An aspartate on a helix, with methionine and isoleucine side chains close by, marks this site on the target, a co-chaperone DjlA N-terminal domain-containing protein from Desulfovibrio. The binder is a nanobody. All structures and outcomes here are computed, so each verdict reflects a predicted interface and no measurement of affinity.

Target sequence: MFSENFNPKQQAVFLGLLDRLIMADGVITVHEDVKMREFQAAFPDVIAEDIPDDILRTVFTARRDKVAVLLELLSVALAERSLNKDDEQFLEKLCIMLGLSQRDLGWMQSWVENMIFLIKQANKFMED

Starting nanobody: EVQLVESGGGLVQAGGSLRLSCVASGITLGSKYYAWYRQPPGNERDWVATISIFGSKAADSVKGRFTVSRDNAKNTLYLQMNSLEPEDTATYYCWDFDNDIWGQGTLVTVSS

Co-folded model of the target and the binder:
């Protein structure tokens, strides 16, 4: 889990960002359900917070934490398909608000796509 | 034990309004996501609207006509349906996403 070292404030704000991603089209998929439940289990006493975009950098100050946010959200968004337009725009805007480059976002997205591919491949070996 | 019970369905003329209620029992209304789905006769369930802690979204087919809300003091979700059309005829279900619990449904029939 990229978010395993988040403090309680970072956990609360991250859950709010995840809500924004999930609500982008309003229909909650099975993969989004599984991911939300995983985060709720990891953050059992945390209540999600919705904060203004301009103060996100005050919550996620270290590059490690900024990257962890984007890797977690990309993992949710890419679980079943390519990014849809709403998710892509949200993640691009979030990347800017956190002070990361769009080149960084491209590398993180590629890395998450490769990770998902390897996990799916391993699952196929275990089924056969 | 957590249960969801829908009410407020019935027969209404086209252009009319109804407000559906979904009452949670056995738990407070504390899940992050609740949704309304509908199942037209002979068809599969279609998504109608979702509400989270921070906001709501409705399907394009009902946008501007249907509004989802919650009243935590009454432990109740609402679906306000305005400008009803015969195509809105369906059994309406509420869904507690976090607990994966469906209500039994309430029938809405819209006559022309």
């Amino acid at each position: 889990m990229f978010s395993e070292n988040f403090n309680p404030k970072q956990q609360a704000v991250f859950l709010g960002l995840l809500d924004r991603l999930i609500m982008a089209d309003g229909v909650i998929t099975v993969h989004e359900d599984v991911k939300m439940r995983e985060f709720q289990a990891a953050f059992p006493d945390v209540i999600a917070e919705d904060i203004p975009d301009d103060i996100l950098r005050t919550v996620f100050t270290a590059r490690r934490d900024k990257v962890a946010v984007l890797l977690e959200l990309l993992s949710v968004a890419l679980a079943e398909r390519s990014l849809n337009k709403d998710d892509e725009q949200f993640l691009e805007k979030l990347c800017i608000m956190l002070g990361l480059s769009q080149r960084d976002l491209g590398w993180m997205q590629s890395w998450v796509e490769n990770m998902i591919f390897l996990i799916k491949q391993a699952n196929k070996f275990m089924e056969d | 034990e957590v249960q969801l019970v829908e009410s407020g369905g019935g027969l209404v003329q086209a252009g009319g309004s109804l407000r559906l209620s979904c009452v949670a029992s056995g738990i407070t209304l504390g899940s992050k996501y609740y949704a309304w789905y509908r199942q037209p006769p002979g068809n599969e369930r279609d998504w109608v609207a979702t509400i989270s802690i921070f906001g709501s979204k409705a399907a394009d087919s009902v946008k501007g006509r249907f509004t989802v809300s919650r009243d935590n003091a009454k432990n109740t979700l609402y679906l306000q349906m305005n400008s009803l059309e015969p195509e809105d005829t369906a059994t309406y279900y509420c869904w507690d996403f976090d607990n994966d619990i469906w209500g039994q449904g309430t029938l809405v029939t819209v006559s022309s």

Numbering runs sequentially along each chain and follows no antibody scheme. The aspartate is target D19, which initially hydrogen-bonds to binder Y33 and S52. Nearby, target I22, M23, I28 and M36 offer nonpolar surface, while target D33 and R37 meet the nanobody's CDR3 loop. Every swap is made in the binder, and each variant is compared with the parent sequence, the best design so far.

## Variant 1

Problem: What does F97->R do in CDR3?

Solution: It is predicted to be deleterious. The phenylalanine rests against target I28 and D33, and its backbone hydrogen-bonds to target R37. Losing the ring may cost packing, but the variant cannot be placed reliably, so the arginine's contacts are unknown.

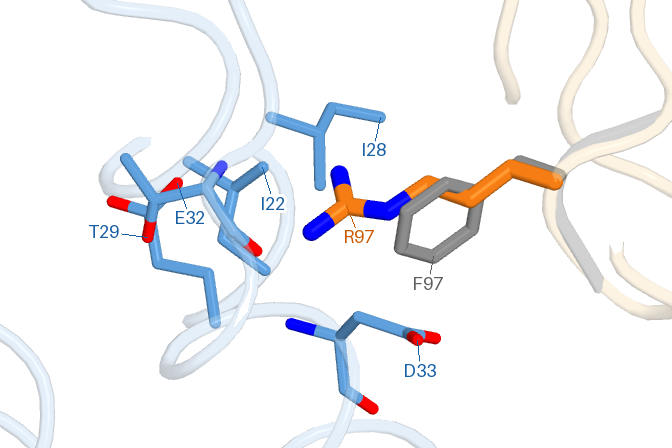
F97->R overlaid on the parent's pose near target I28, T29 and D33, with the old side chain gray, the new one orange and target residues blue. Only one of the repeated predictions is pictured each time, with dashes for its possible hydrogen bonds; only those that persist from model to model count as bonds in the text.

## Variant 2

Problem: How does S52->V/F54->Y/F97->S fare?

Solution: It is far inferior by the score. In CDR2, valine cannot supply the hydroxyl that S52 offers target D19, and tyrosine enlarges a ring lying against target D19, A48, E49 and D50. The F97 ring also disappears. Without a dependable model of the complex, no swap can be singled out.

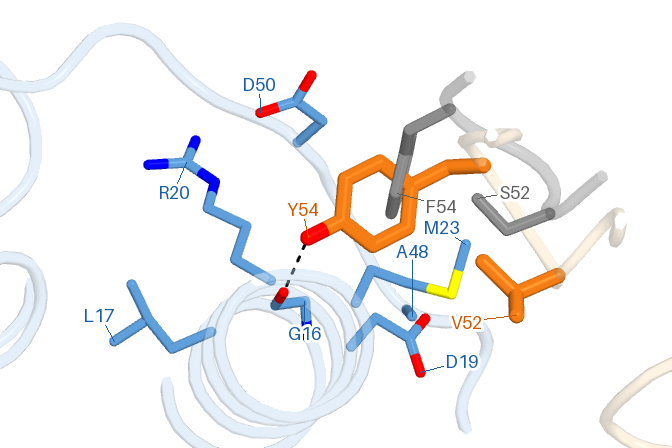
F54->Y and S52->V near target D19, M23, A48 and D50.

## Variant 3

Problem: What follows from I53->P/F54->W/S56->R/F97->Y?

Solution: A much weaker binder is expected. I53 and S56 only graze target A48 and M23, respectively, whereas both phenylalanines sit against the target. Proline might distort CDR2, or the larger rings might fit poorly, but the binding geometry is too uncertain to tell.

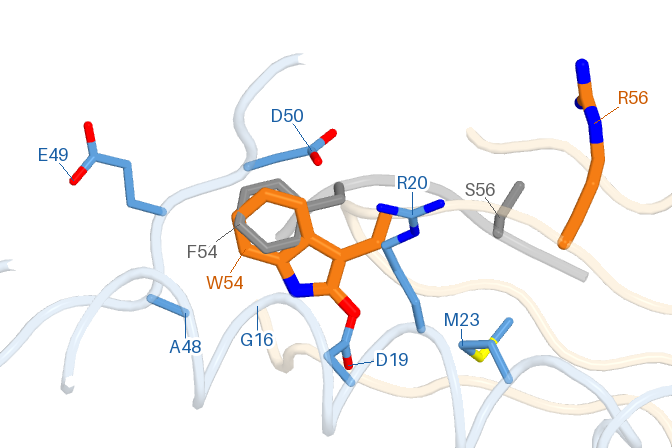
F54->W and S56->R near target D19, R20, M23 and A48.

## Variant 4

Problem: Does T50->Q help or hurt in CDR2?

Solution: It is predicted to be strongly deleterious. Threonine nestles against target M23 and I28 while hydrogen-bonding to the backbone of target G26. Glutamine is also polar but may be too long for that arrangement, although no trustworthy placement confirms this.

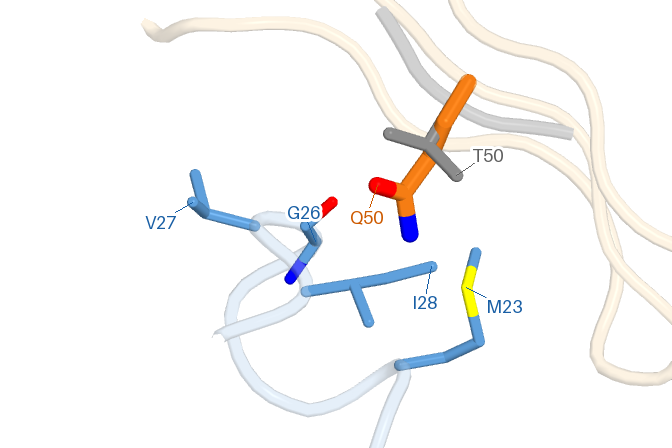
T50->Q superimposed on the parent's pose beside target M23, G26 and I28.

## Variant 5

Problem: How does Y33->R/S52->R/F54->L/D100->T compare with the parent sequence?

Solution: It is inferior by the score. Y33, in CDR1, covers target I22, M23, I28 and M36, while D100 only brushes target R37. Arginines at 33 and 52 could in principle pair with target D19, but would bring charge against nonpolar surface. The new contacts are unresolved, as is each swap's share of the loss.

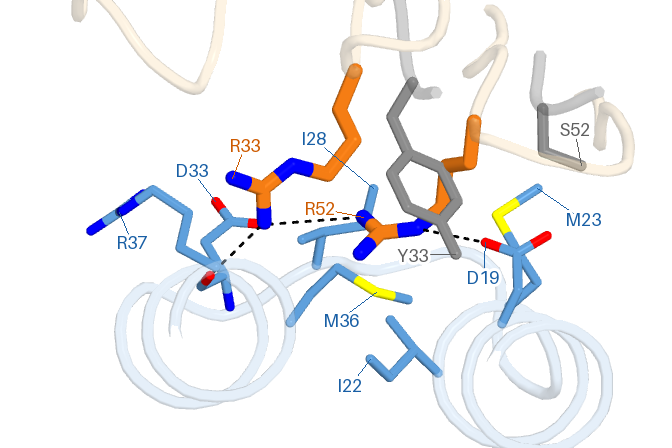
Y33->R and S52->R among target D19, M23, I28 and M36.

## Variant 6

Problem: What is the effect of Y33->T/F97->S/D100->T?

Solution: This variant is expected to be a weaker binder. Both rings that meet target I28 give way to small polar side chains. Lost nonpolar coverage is a plausible cause, though modelling yields no convincing complex.

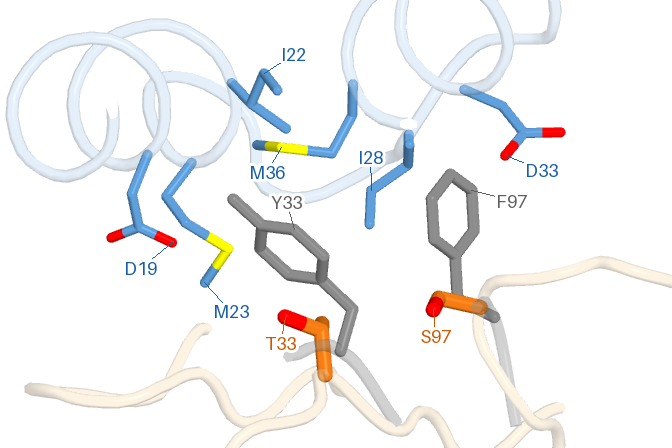
Y33->T and F97->S laid onto the parent's pose near target I28, D33 and M36.

## Variant 7

Problem: What happens with Y33->I alone?

Solution: The swap is predicted to be highly deleterious. Tyrosine combines broad packing with a hydrogen bond to target D19, and isoleucine has neither its ring nor its hydroxyl. The variant's position on the target is uncertain, but hydrophobicity alone appears insufficient here.

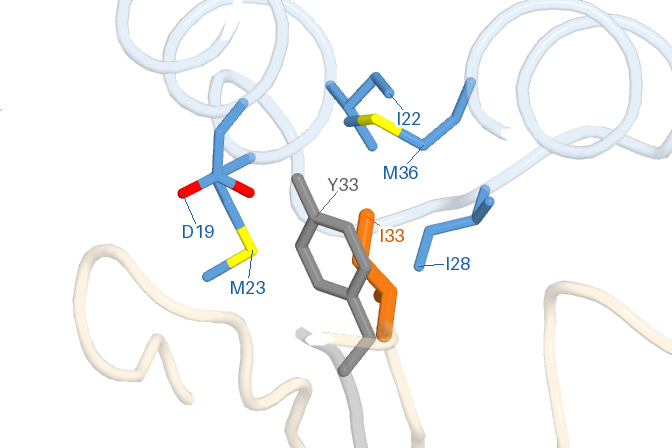
Y33->I beside target D19, I22, M23, I28 and M36.

## Variant 8

Problem: Where does S52->G/F54->V/F97->R/D98->Q rank?

Solution: By the score, it is inferior to the parent sequence. CDR2 loses the hydroxyl and ring that meet target D19, while CDR3 changes at residues whose backbones bond to target R37. No reliable structure shows which change matters.

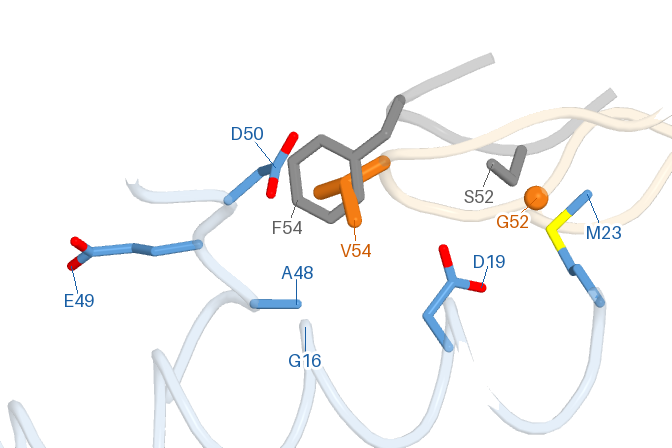
F54->V and S52->G near target G16, D19, M23 and A48.

## Variant 9

Problem: How does the interface respond to K32->R/Y33->F/T50->N/D98->N?

Solution: Binding is expected to be much weaker. The swaps look conservative, yet Y33 loses its hydroxyl for target D19, T50 changes shape beside target M23 and I28, and K32 grows beside target M36 and Q40. Any of these, or neutralizing D98, could contribute, and the modelled complex is too doubtful to decide.

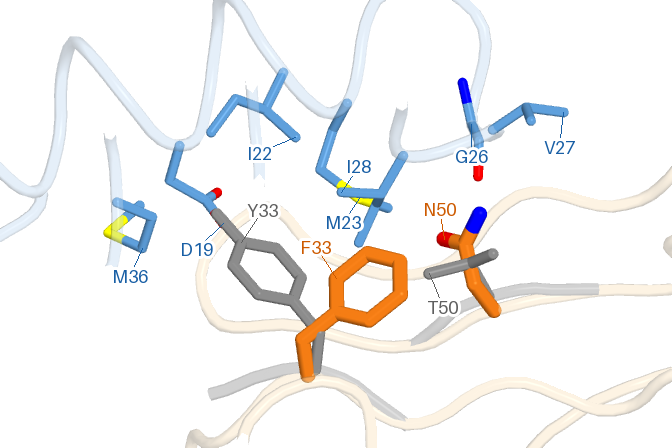
Y33->F and T50->N overlaid on the parent's pose near target D19, M23, G26 and I28.

## Variant 10

Problem: What does S52->G/F54->V/F97->R do?

Solution: It is predicted to be deleterious. This repeats variant 8 with D98 intact, so that loss did not require D98->Q. The side chains facing target D19 and I28 still change together, and again no credible placement emerges.

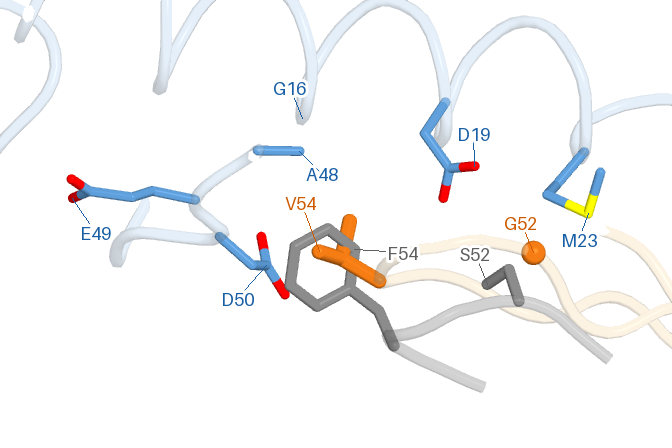
F54->V and S52->G with target D19, M23, E49 and D50.

## Variant 11

Problem: How does S52->G fare by itself?

Solution: It is predicted to be strongly beneficial, and this variant becomes the parent sequence. Serine's hydrogen bond to target D19 and packing against target M23 dwindle to glancing contact. In exchange, binder I53 bonds to D19 through its backbone and packs against target D19 and M36. Binder Y33 loses packing with D19, F97 loses target D33, and D98 loses its backbone bond to target R37.

Glycine probably lets CDR2 settle closer to the helix, outweighing these losses. Its benefit is hidden by the accompanying swaps in variants 8 and 10.

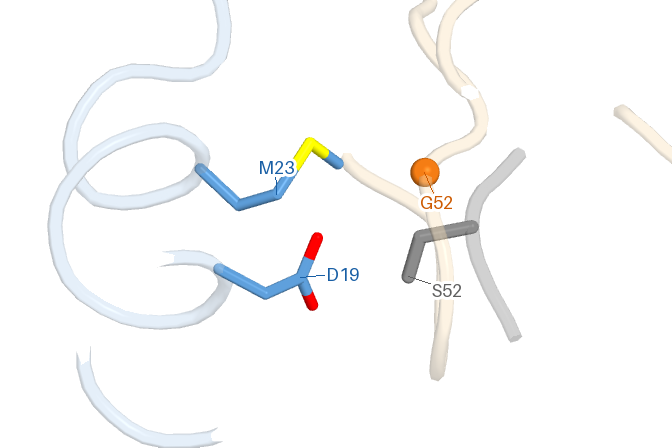
S52->G beside target D19 and M23.

## Variant 12

Problem: With G52 in place, what does F97->R do?

Solution: The result is far inferior by the score. Arginine retains contact with target I28 and adds packing and a salt bridge with target D33, while binder D98 regains its backbone bond to target R37. These apparent gains do not explain the drop, and a modelled salt bridge is no guarantee of improvement.

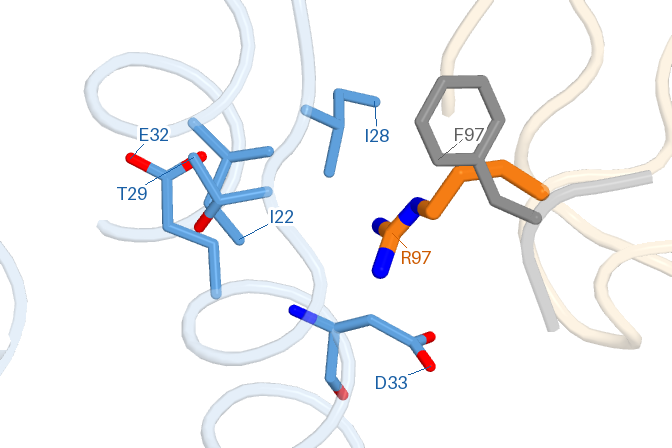
F97->R near target I28, T29, E32 and D33.

## Variant 13

Problem: What comes of K32->L/F54->V/G55->S?

Solution: A stronger binder is expected, and all three swaps enter the parent sequence. L32 keeps lysine's packing against target M36 and meets target R37, giving up contact with target Q40. V54 loses target E49 but preserves the other contacts of F54, including a backbone bond to target D19. Where G55 merely skimmed target M23, S55 bonds to D19 through both backbone and side chain.

Elsewhere, binder F97 gains target T29, V30 and D33, while framework W47 loses its bond to target G26 and packing with target V27. Fuller hydrogen bonding around the aspartate may help, but no swap is tested alone.

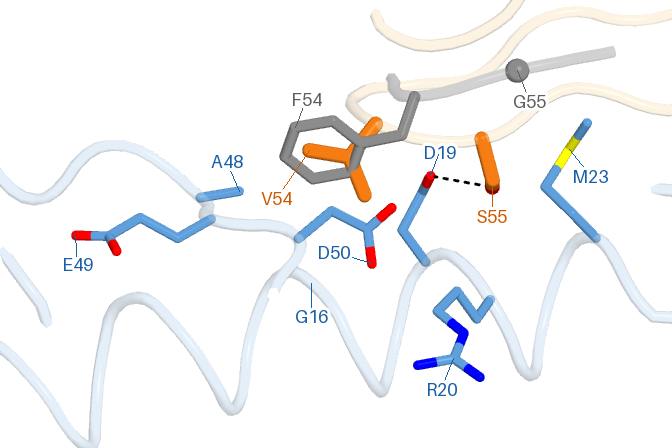
F54->V and G55->S near target G16, D19, M23 and A48.

## Variant 14

Problem: Is G30->N/A58->E/F97->R/D98->E a gain or a loss?

Solution: The set is predicted to be deleterious. N30 gains a backbone bond to target R37, and position 58 still makes no lasting contact. R97 forms a salt bridge with target D33 but loses the ring's packing with target T29 and V30. E98, like aspartate, pairs with R37 while lying near the negative D33. Binder T50 also loses target I28, so reduced packing may outweigh the polar gains.

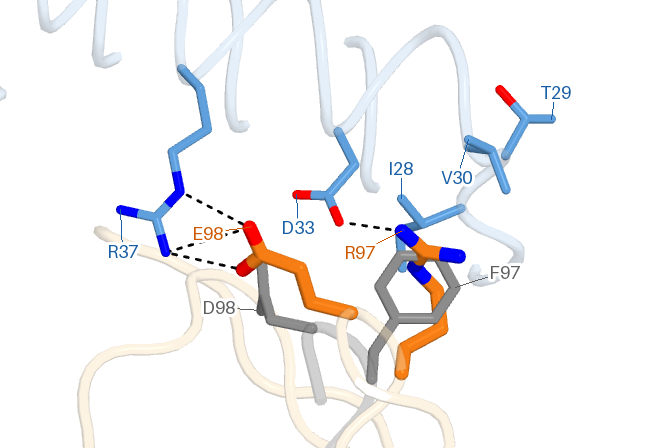
F97->R and D98->E near target I28, V30, D33 and R37.

## Variant 15

Problem: What does I51->W/G52->Y/V54->K do to CDR2?

Solution: It is expected to give a far weaker binder. I51 and G52 make only slight contact near target M23, and V54 fits against target G16, D19, A48 and D50. Larger side chains may prevent the loop's close approach, though there is no dependable geometry to check.

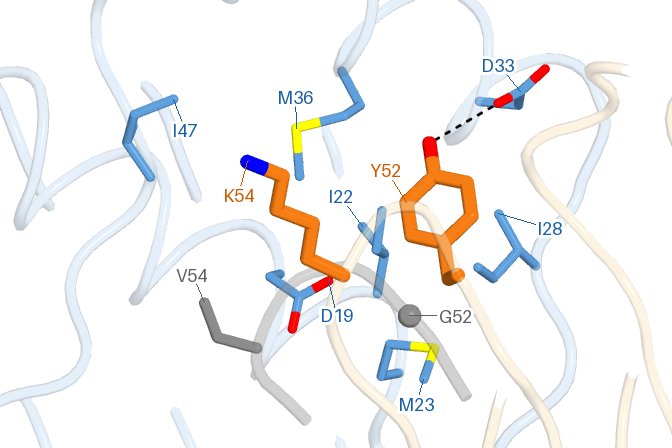
G52->Y and V54->K with target D19, I22, M23 and M36.

## Variant 16

Problem: How does L32->D perform in CDR1?

Solution: It is inferior by the score. Aspartate forms a salt bridge with target R37 but gives up leucine's packing against target M36 and R37. The charge pair probably fails to repay the lost packing and the cost of drawing a carboxylate out of water.

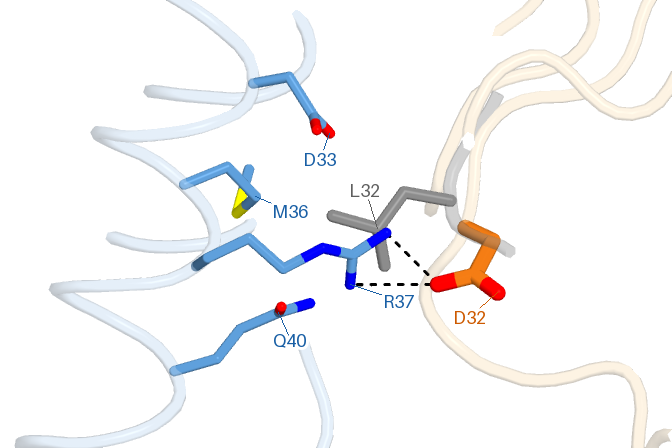
L32->D beside target D33, M36, R37 and Q40.

## Variant 17

Problem: What is the outcome of I53->V/S56->T/F97->R/D98->R?

Solution: The combination is predicted to be beneficial and becomes the parent sequence. V53 preserves the contacts with target D19 and M36, and T56 still only grazes target M23. R97 keeps target I28 and T29, loses V30 and D33, and hydrogen-bonds to the I28 backbone. R98 removes a negative charge near D33, but replaces a salt bridge to target R37 with a like-charge approach.

Binder L32 gains target Q40 and Y33 gains target D33 and M36, while K57 loses target D25. R97 bonds differently here than in variants 12 and 14, suggesting that its effect depends on its neighbours, but credit belongs to the whole set.

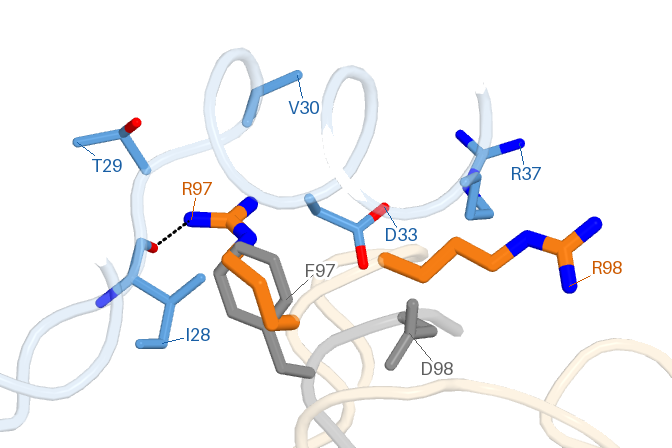
F97->R and D98->R near target I28, T29, D33 and R37.

## Variant 18

Problem: How does G52->S/W95->D/R97->K compare?

Solution: By the score it is far inferior, so the parent sequence stands. S52 recovers its contacts with target D19 and M23, but V53 loses target D19 and M36, mirroring variant 11. Position 95 loses its faint contact with target I28, and K97 keeps none of arginine's contacts. Gains by binder W47 and K57 apparently cannot compensate.

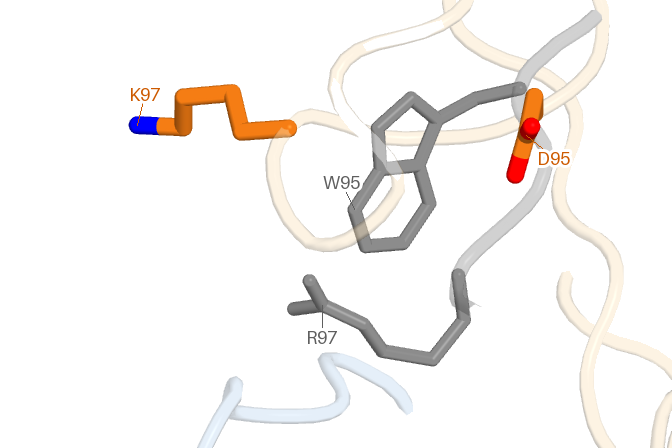
R97->K and W95->D, with the old binder laid onto the new pose and no target residue near enough to draw.

## What the target wants

The best design is variant 17, which carries K32->L/S52->G/I53->V/F54->V/G55->S/S56->T/F97->R/D98->R. Its interface is modelled with confidence, and it is expected to be a much stronger binder than the starting nanobody.

Final sequence: EVQLVESGGGLVQAGGSLRLSCVASGITLGSLYYAWYRQPPGNERDWVATIGVVSTKAADSVKGRFTVSRDNAKNTLYLQMNSLEPEDTATYYCWDRRNDIWGQGTLVTVSS

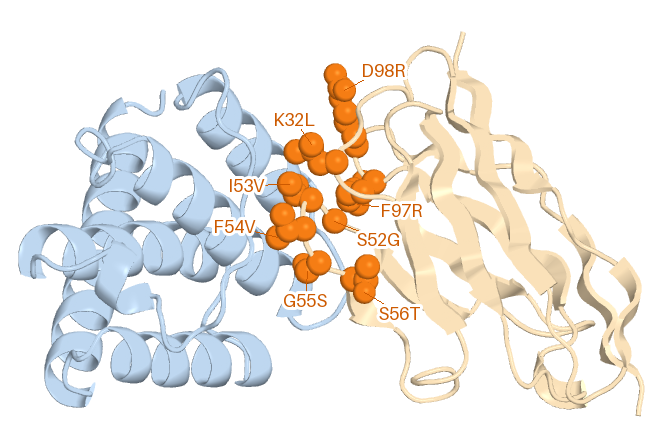
The whole final complex, with the target pale blue, the binder pale orange and side chains that differ from the start as orange spheres.

The predictions favor surrounding target D19 with hydrogen bonds from binder Y33, the backbone of residues 53 to 55, and the S55 hydroxyl. Glycine at 52, the only swap shown to help alone, appears to permit this fit. They also favor tyrosine at 33 and compact threonine at 50 over target M23 and I28, and leucine rather than aspartate at 32 beside target M36. Valines at 53 and 54 supply packing, while binder W47 and K57 lie against target G26.

At 97, the predictions favor a side chain that covers target I28: phenylalanine, or arginine when accompanied by V53, T56 and R98. They argue against replacing Y33, lengthening T50, restoring a side chain at 52, or trading nonpolar packing for a salt bridge.